The target is the bacterial ribonuclease E inhibitor RraB.

Target sequence: MIDLPDDENGDVLRRMVARGDDLSRPRIVDFTQVFPTEAAARAFAAKAEADGLFAVVAMTETAENLPWDVVIEHAIAPSHAAVTALELQLAAMAESFGGRADGWGCESVIGDEPLQRPLR

Starting binder sequence: SIEEEIEKALEENDEEKLEELLKEVFGENEGYKRPFENVMEAARAYLKGEMSEEEKEIFVGHLRRAVRRVLRRQRGEENAEEEGYYSKRRYLQ

This is the structural model for those sequences.
Amino acid sequence: MIDLPDDENGDVLRRMVARGDDLSRPRIVDFTQVFPTEAAARAFAAKAEADGLFAVVAMTETAENLPWDVVIEHAIAPSHAAVTALELQLAAMAESFGGRADGWGCESVIGDEPLQRPLR
Amino acid sequence: SIEEEIEKALEENDEEKLEELLKEVFGENEGYKRPFENVMEAARAYLKGEMSEEEKEIFVGHLRRAVRRVLRRQRGEENAEEEGYYSKRRYLQ
Repeated sequence: MIDLPDDENGDVLRRMVARGDDLSRPRIVDFTQVFPTEAAARAFAAKAEADGLFAVVAMTETAENLPWDVVIEHAIAPSHAAVTALELQLAAMAESFGGRADGWGCESVIGDEPLQRPLR
Repeated sequence: SIEEEIEKALEENDEEKLEELLKEVFGENEGYKRPFENVMEAARAYLKGEMSEEEKEIFVGHLRRAVRRVLRRQRGEENAEEEGYYSKRRYLQ
């Protein structure tokens, strides 16, 4: 078993492994950042896209004072180190535009199932 | 499923059906109006043959995931792990 740190990211990854996920297999991981205005969200998205990441901007009601979200999609094998590093990088970027990180998620990859067609 | 119908509409170059399906998914939430318009613009480029094969694969993947995100929100997120989606709790404030 993979020895995962005892933090929130480790807890998510342990649940995935407990259900049979193979964390060494790449998949799209999505990271959410939230912003107070559409302009801030679009500026963050433009910066992320300039860095080669895929971004989707939407207005949600998840955080009342931060109603604009940007979802970043990136293909990685979701090790604790890889997910945590990208989460922190995107959080720092979001902060420079007045936003903040709002979590991450991904679909499980279980057993010998073929990966869905990857982005890149 | 609506996901399967969306992919079929793309394969059959059926813009009218695709727009109808995407309106059903995105048009029930005011915050998705701009994402819907952006997706339709990209979908029209797809249907007109203005995308490379690599660009088409990238677009289809992003569309599938965007649709799944909206559907998860509509259904509530408590069932997400049973459907194979794992996430960190969102931070509010």

All structures and effects described here were computed, so they are plausible predictions that no experiment has verified.

The first step combined Glu57Asp, Gly61Pro and Arg64Ile. Think of these edits as a predicted downgrade to binding. All lay in the binder's fourth helix and added little to the interface. Asp57 lost a glancing contact with target Leu119, Pro61 came to rest against target Arg117, and position 64 had no lasting contact before or after. Proline can distort a helix, but its effect could not be separated from the others. The starting design remained the parent sequence.

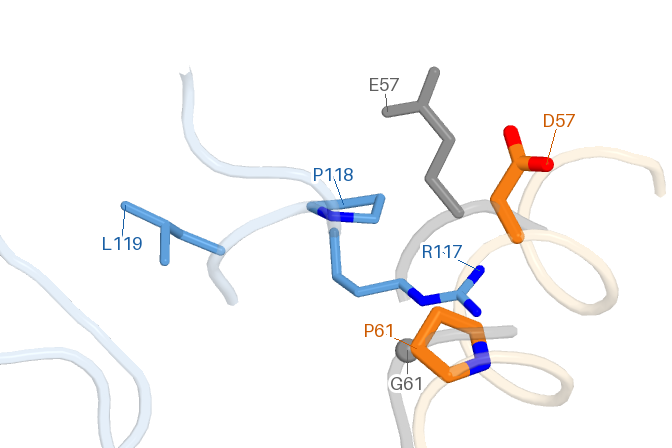
Glu57Asp and Gly61Pro near target Arg117, Pro118 and Leu119, with old side chains in gray, new ones in orange and target residues in blue. Only one of the repeated predictions is pictured each time, with dashes for its possible hydrogen bonds; a bond that most other predictions lack is treated as absent in the text.

The second step tried Glu57Ser, Arg69Leu and Tyr86His. Our calculations indicated that these edits strongly disfavored complex formation, and the binder could not be placed reliably. In the parent sequence, Arg69 lay against target Val71 and formed a salt bridge with target Glu73, which leucine cannot do. Tyr86, in the binder's strand, covered target Arg15, Met16 and Ser108 while its backbone hydrogen-bonded to Cys106. Losing the charge or shrinking the ring may have mattered more than the edit at peripheral position 57.

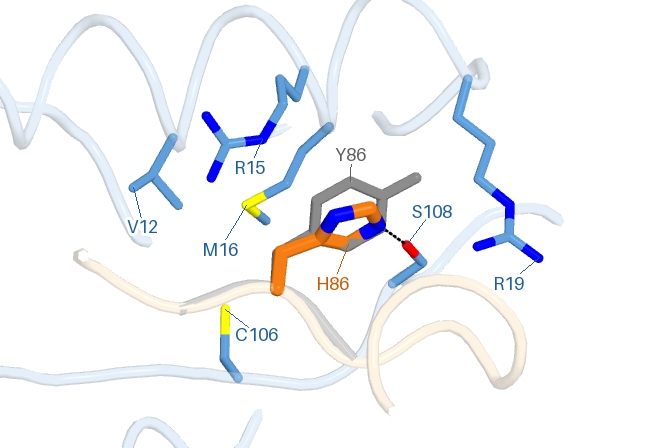
Tyr86His among target Val12, Arg15, Met16, Arg19, Cys106 and Ser108.

With Tyr85His and Gln93Asp, the modelled complex seemed more loosely bound. Tyr85 had rested on the target strand from Gly105 to Glu107 and hydrogen-bonded to target Asp30. His85 stayed on that strand, trading the Asp30 bond for bonds to Glu107 and the Cys106 backbone. Target Glu107 also switched salt-bridge partners, from binder Arg68 to Arg72. Since position 93 made no persistent contact, one inference was that the smaller, more polar ring suited this surface less well.

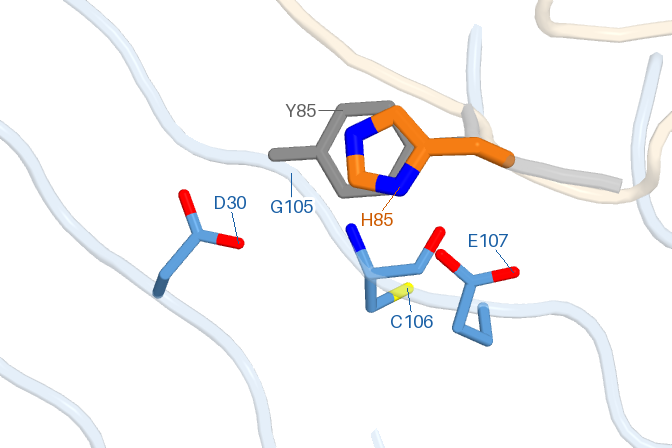
Tyr85His beside target Asp30, Gly105, Cys106 and Glu107.

The next step brought Arg34Tyr, Glu81Phe and Lys88Ala. Think of them as a large predicted downgrade to binding, with no dependable model of the complex. Arg34 had sat near the like-charged target Arg42, but the other two residues had complementary partners. Glu81, in the fifth helix, formed a salt bridge with target Arg15. Lys88, in the loop after the strand, contacted target Glu8, Asn9 and Trp104 and paired with Glu87. Removing these polar anchors together was a plausible cause.

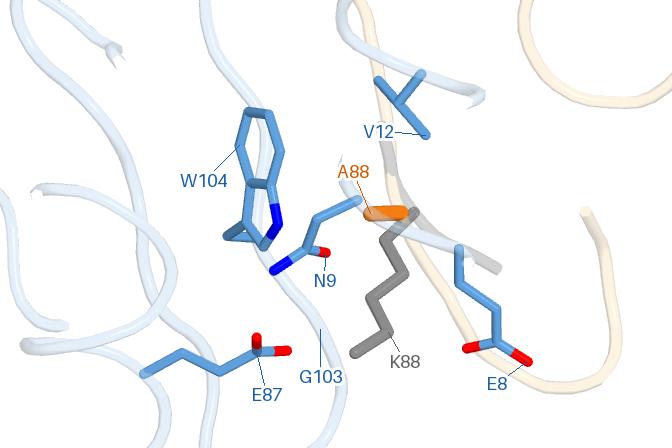
Lys88Ala near target Glu8, Asn9, Glu87 and Trp104.

For Arg69Lys with Tyr85Lys, our calculations indicated that complex formation was strongly disfavored, and the binder's position became uncertain. Lysine kept the charge at position 69 but lacked arginine's reach and forked hydrogen-bonding tip, which may have mattered for target Glu73. At position 85, a flexible charged chain replaced the flat ring lying over target Gly105 to Glu107.

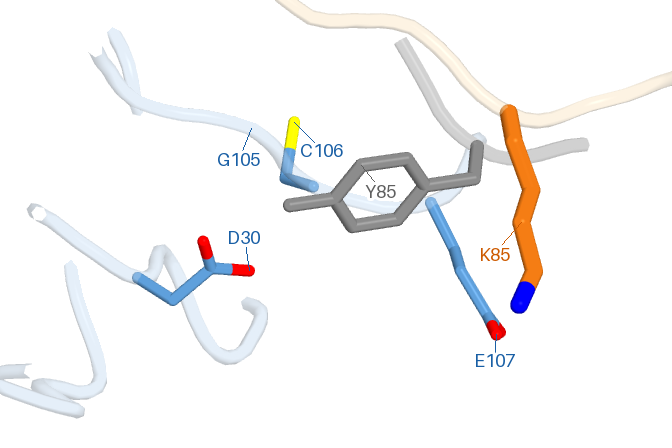
Tyr85Lys near target Asp30, Gly105, Cys106 and Glu107.

With Glu57Asp and Gly61Ala, the predicted complex again seemed more loosely bound. Position 57 now brushed target Arg120 instead of Leu119, and Ala61 found no regular partner, so the contacts explained little. Glu57Asp had also appeared in the first step. Aspartate is less comfortable in a helix than glutamate, making it a suspect, although it was never tried alone.

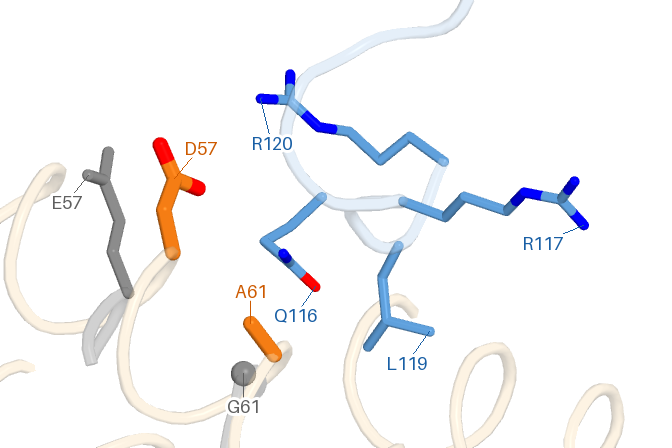
Glu57Asp and Gly61Ala near target Gln116, Arg117, Leu119 and Arg120.

The seventh step joined Ile58Trp, Lys88Asn and Arg90Lys. Think of this set as roughly neutral for predicted binding. Trp58 leaned on target Phe54, whereas Ile58 had touched Arg120. Asn88 replaced the salt bridge to target Glu87 with a hydrogen bond and kept its links to Asn9 and Trp104. Lys90 left target Asp102 and only grazed Glu8, while binder Ser87 gained a bond to the target's Trp104 backbone. Position 88 apparently could manage without a charge if its hydrogen bonds survived. The parent sequence was retained.

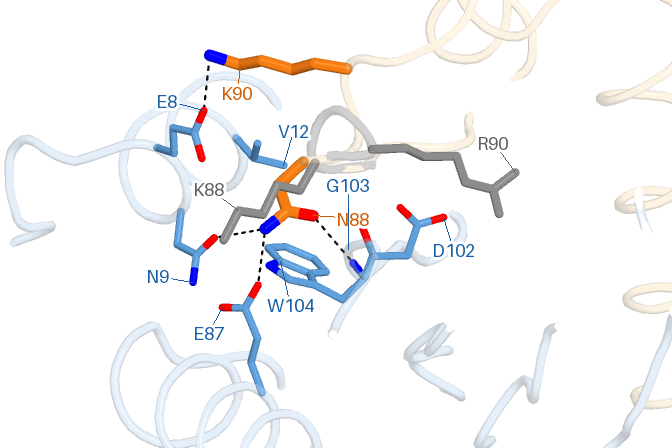
Lys88Asn and Arg90Lys near target Glu8, Asn9, Glu87, Asp102 and Trp104.

Next came Arg65Glu, Arg73Leu and Glu81Tyr. Our calculations indicated that they weighed heavily against complex formation, leaving no trustworthy bound arrangement. Binder Arg65 had lain against target Ile28 and paired with target Glu73, so the reversed charge would be expected to repel that partner. Tyr81 could not supply the salt bridge to target Arg15, and binder Arg73 had only skimmed target Thr60, Thr62 and Asp69.

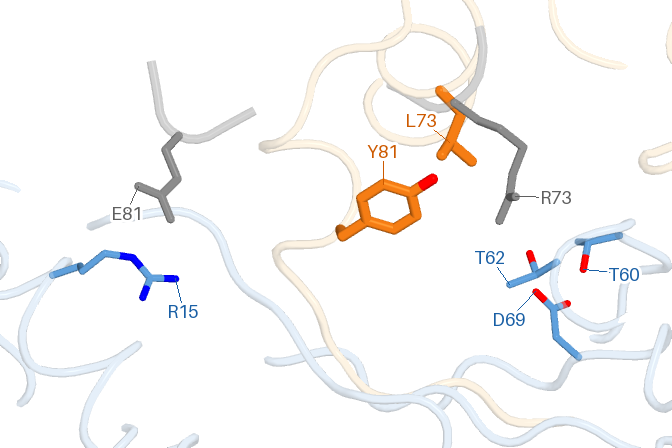
Glu81Tyr and Arg73Leu, overlaid on the parent sequence's pose, near target Arg15, Thr60, Thr62 and Asp69.

With Ile58Met, Glu81Gln and Ser87Leu, the computed complex seemed far more loosely bound, and its geometry was unresolved. Glutamine kept glutamate's shape but removed the charge facing target Arg15. Leucine may also have crowded the spot where binder Ser87 lightly touched target Val12, Arg15, Trp104 and Gly105. Ile58 had contacted only Arg120, at the target's tail.

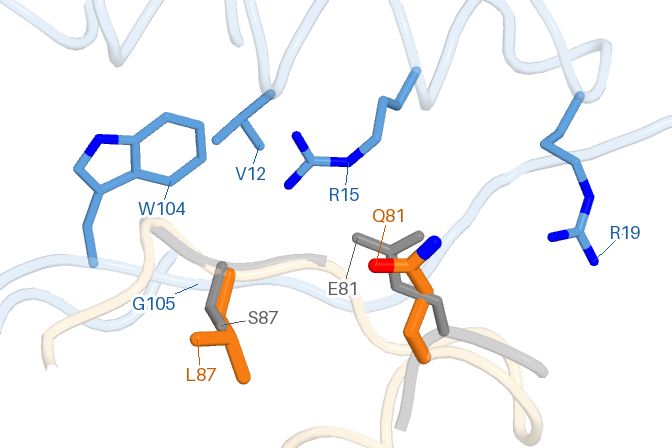
Ser87Leu and Glu81Gln near target Val12, Arg15, Arg19, Trp104 and Gly105.

The tenth step introduced Arg73Thr, Gly84Tyr and Tyr91Arg. Think of these as a severe downgrade to predicted binding, with no clear placement for the binder. Gly84, just before the binder's strand, had hydrogen-bonded through its backbone to target Ser108. Glycine allows backbone angles that other residues resist, so tyrosine may have disturbed this approach. Arg73's light contacts and Tyr91's backbone bond to target Asp102 were also at stake.

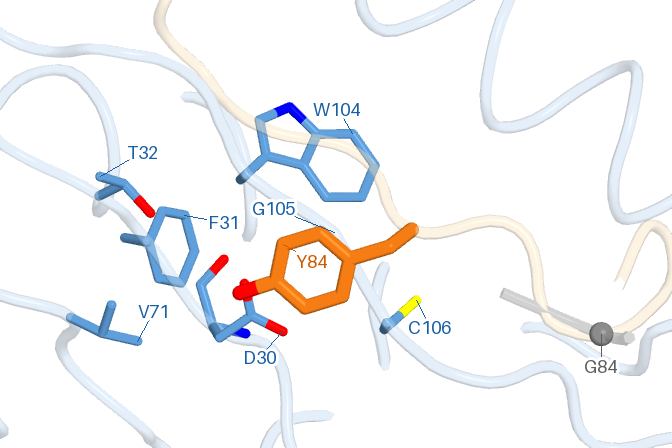
Gly84Tyr, overlaid on the parent sequence's pose, near target Asp30, Thr32, Val71, Trp104 and Cys106.

For Glu57Gln with His62Arg, our calculations indicated that complex formation was strongly favored. Gln57 grazed target Arg117 instead of Leu119. Arg62, also in the fourth helix, stayed against target Phe54 but lost histidine's contact and hydrogen bond with Glu73. These contacts did not account for so large a gain. Both edits made the helix more positive, which may have suited the acidic target, and arginine can stack well on an aromatic ring. The pair was carried forward as the new parent sequence.

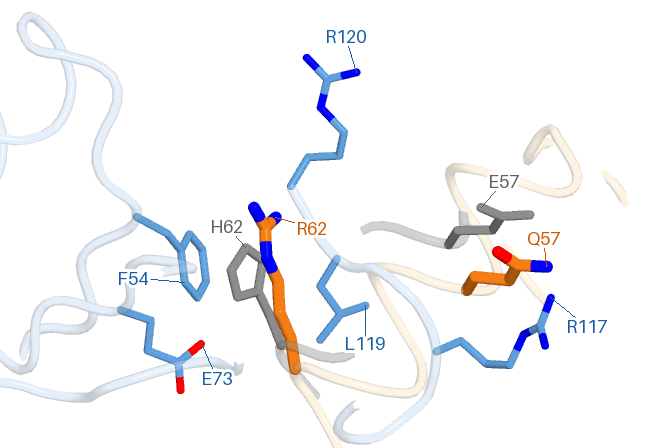
His62Arg and Glu57Gln near target Phe54, Glu73, Arg117, Leu119 and Arg120.

With Glu54Tyr, Arg69Met and Lys88Tyr, the modelled complex seemed much looser than that of the new parent sequence, and no reliable structure emerged. Binder Glu54 had only brushed target Arg120. Met69 offered a long chain for target Val71 but no charge for Glu73, while Tyr88 put a bulky ring where lysine had reached target Glu87 alongside Trp104. Either could have undermined the interface.

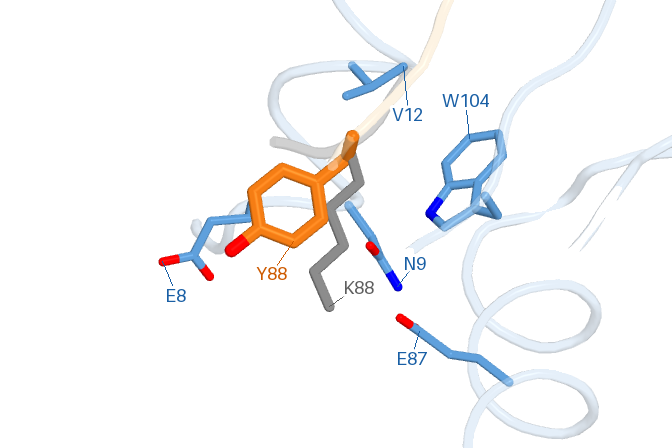
Lys88Tyr near target Glu8, Asn9, Val12, Glu87 and Trp104.

The following step made Arg65Lys, Arg69Ala and Arg90Phe. Think of them as a steep predicted downgrade to binding, which left the binding mode in doubt. Both arginines that paired with target Glu73 were replaced, and Phe90 could not keep the salt bridge that Arg90 made with target Asp102 in this parent sequence. Every replacement of Arg69 had accompanied a large loss, suggesting a need for arginine itself, though other edits were always present.

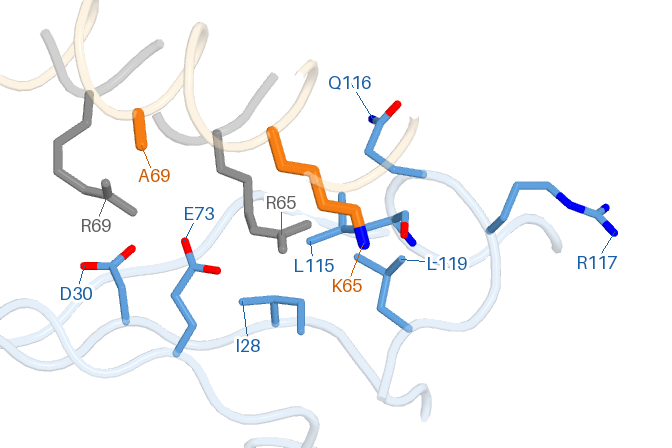
Arg65Lys and Arg69Ala, overlaid on the parent sequence's pose, near target Ile28, Asp30, Glu73 and Arg117.

Turning to Glu81Met and Gly84Trp, our calculations indicated that the pair sharply disfavored complex formation, and the binder did not settle convincingly on the target. The edits removed the charge opposite target Arg15 and put a large ring on the residue whose backbone had bonded to target Ser108. This echoed the earlier losses at both positions without separating their contributions.

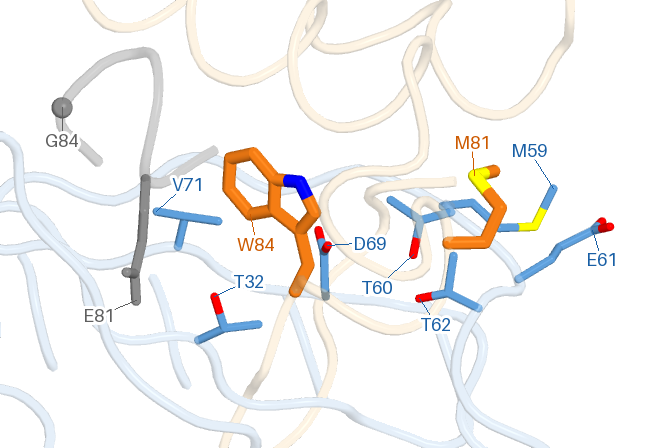
Gly84Trp and Glu81Met, overlaid on the parent sequence's pose, near target Thr32, Met59, Thr60, Thr62, Asp69 and Val71.

With Arg68Tyr and Tyr85Trp, the predicted complex seemed far more loosely bound. Tyr68 still touched target Glu107 but lost the salt bridge. Trp85 stayed over target Gly105 to Glu107 and gave up contact with Asp30. Binder Arg62, Arg64 and Arg65 gained salt bridges to target Glu73, Glu107 and Asp30, respectively, yet these did not make up the difference. The larger ring may have fitted poorly, or Arg68's own pairing may have been important.

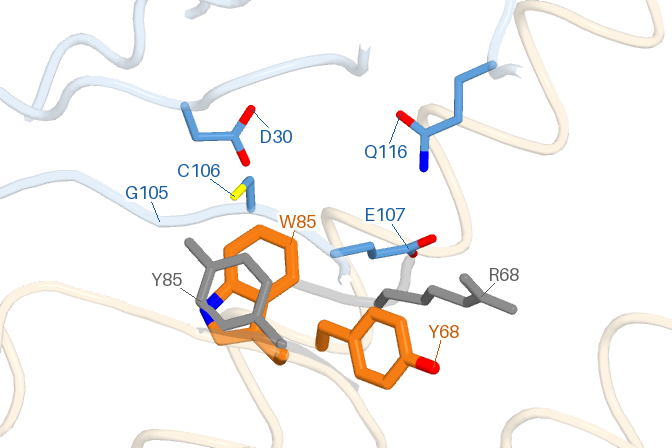
Tyr85Trp and Arg68Tyr near target Asp30, Gly105, Cys106, Glu107 and Gln116.

The sixteenth step combined Arg34Asp, Pro35Val and Tyr85Phe. Think of these edits as a predicted upgrade to binding. In the binder's third helix, Asp34 turned a like-charge encounter with target Arg42 into a salt bridge, although it now sat near the negative target Glu38. Val35 only skimmed target Val56 to Ala58, where proline had rested on Ala58. Phe85 kept the ring contacts with target Gly105 to Glu107 but lost the hydrogen bond to Asp30, which gained a salt bridge with binder Arg69. Removing the hydroxyl may have freed Asp30 for that pairing. No single edit could be credited, and all three entered the parent sequence.

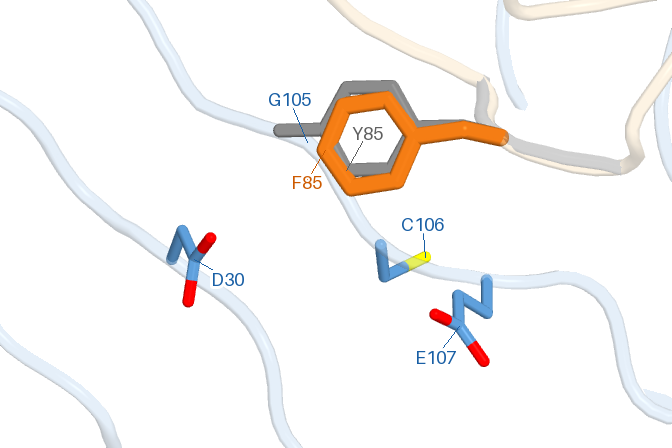
Tyr85Phe beside target Asp30, Gly105, Cys106 and Glu107.

For Lys8Glu, Arg64Phe and Arg75Asn, our calculations indicated an essentially neutral effect on complex formation. These positions, in the binder's first and fourth helices, had no sustained contact with the target before or after, which probably explained their tolerance of such different chemistry. The edits were not kept.

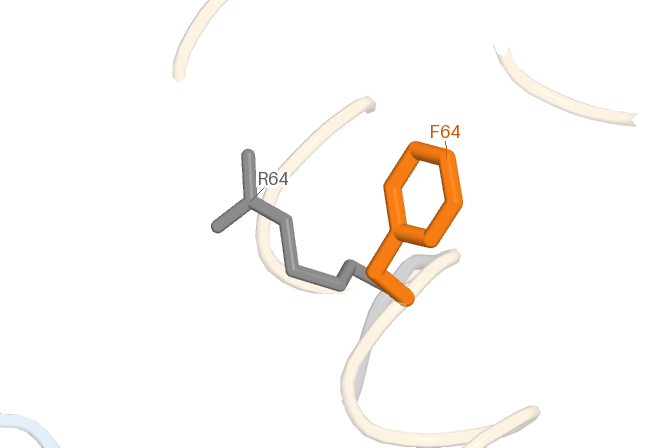
Arg64Phe, with no target residue close enough to be drawn.

With Ala45Lys and Arg90Lys, the modelled complex seemed about as tightly bound as before. Position 45, in the third helix, stayed clear of the target, and Lys90 lay against target Asp102 as arginine had. Either long, positive side chain appeared acceptable in this loop, and the parent sequence stood.

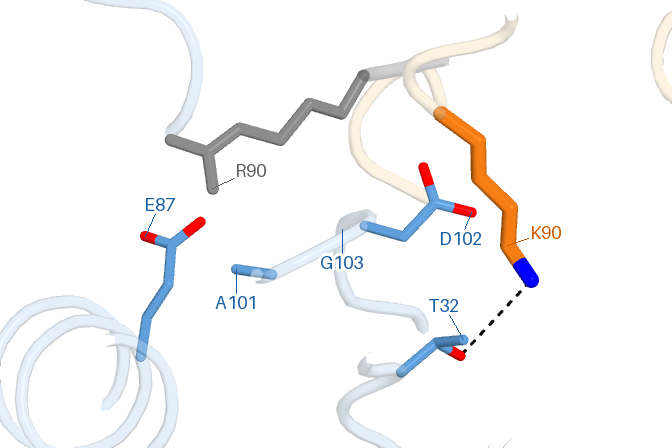
Arg90Lys near target Thr32, Glu87, Ala101, Asp102 and Gly103.

The best design was therefore the one from the sixteenth step, carrying Arg34Asp, Pro35Val, Glu57Gln, His62Arg and Tyr85Phe. It was predicted to bind far better than the starting design, with a confidently modelled interface.

Final binder sequence: SIEEEIEKALEENDEEKLEELLKEVFGENEGYKDVFENVMEAARAYLKGEMSEEEKQIFVGRLRRAVRRVLRRQRGEENAEEEGFYSKRRYLQ

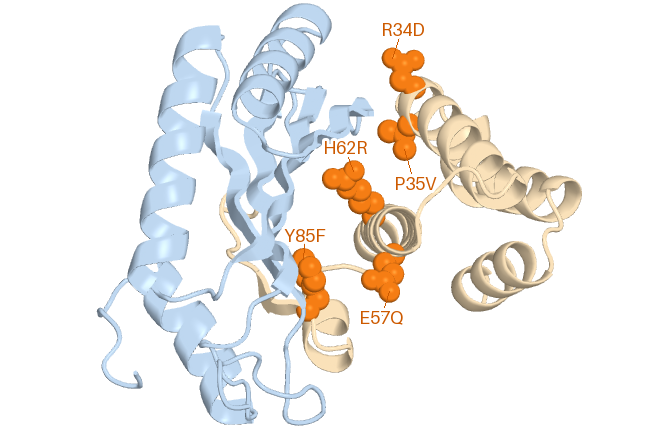
The whole final complex, with the target in pale blue, the binder in pale orange and side chains that differ from the start as orange spheres.

Although edits were always tried in groups, the predictions favor a consistent kind of binder for RraB. It holds the target's strand edge from Trp104 to Ser108 through backbone hydrogen bonds from binder Gly84, Tyr86 and Lys88, and touches target Met59 the same way through Gly31. It places phenylalanine at 85 over target Gly105 to Glu107, and tyrosine at 86 against target Arg15 and Met16. Its fourth helix presents arginines, with 62 on target Phe54, 65 and 69 at Glu73, 69 also at Asp30, and 68 at Glu107. Acidic residues at 34 and 81 answer target Arg42 and Arg15, while neutral glutamine at 57 accompanied the largest gain. Position 88 appears to accept lysine or asparagine, and 90 arginine or lysine. The predictions argue against replacing Arg65 or Arg69 even with lysine, neutralizing Glu81, adding bulk at 84, or using histidine, lysine or tryptophan at 85.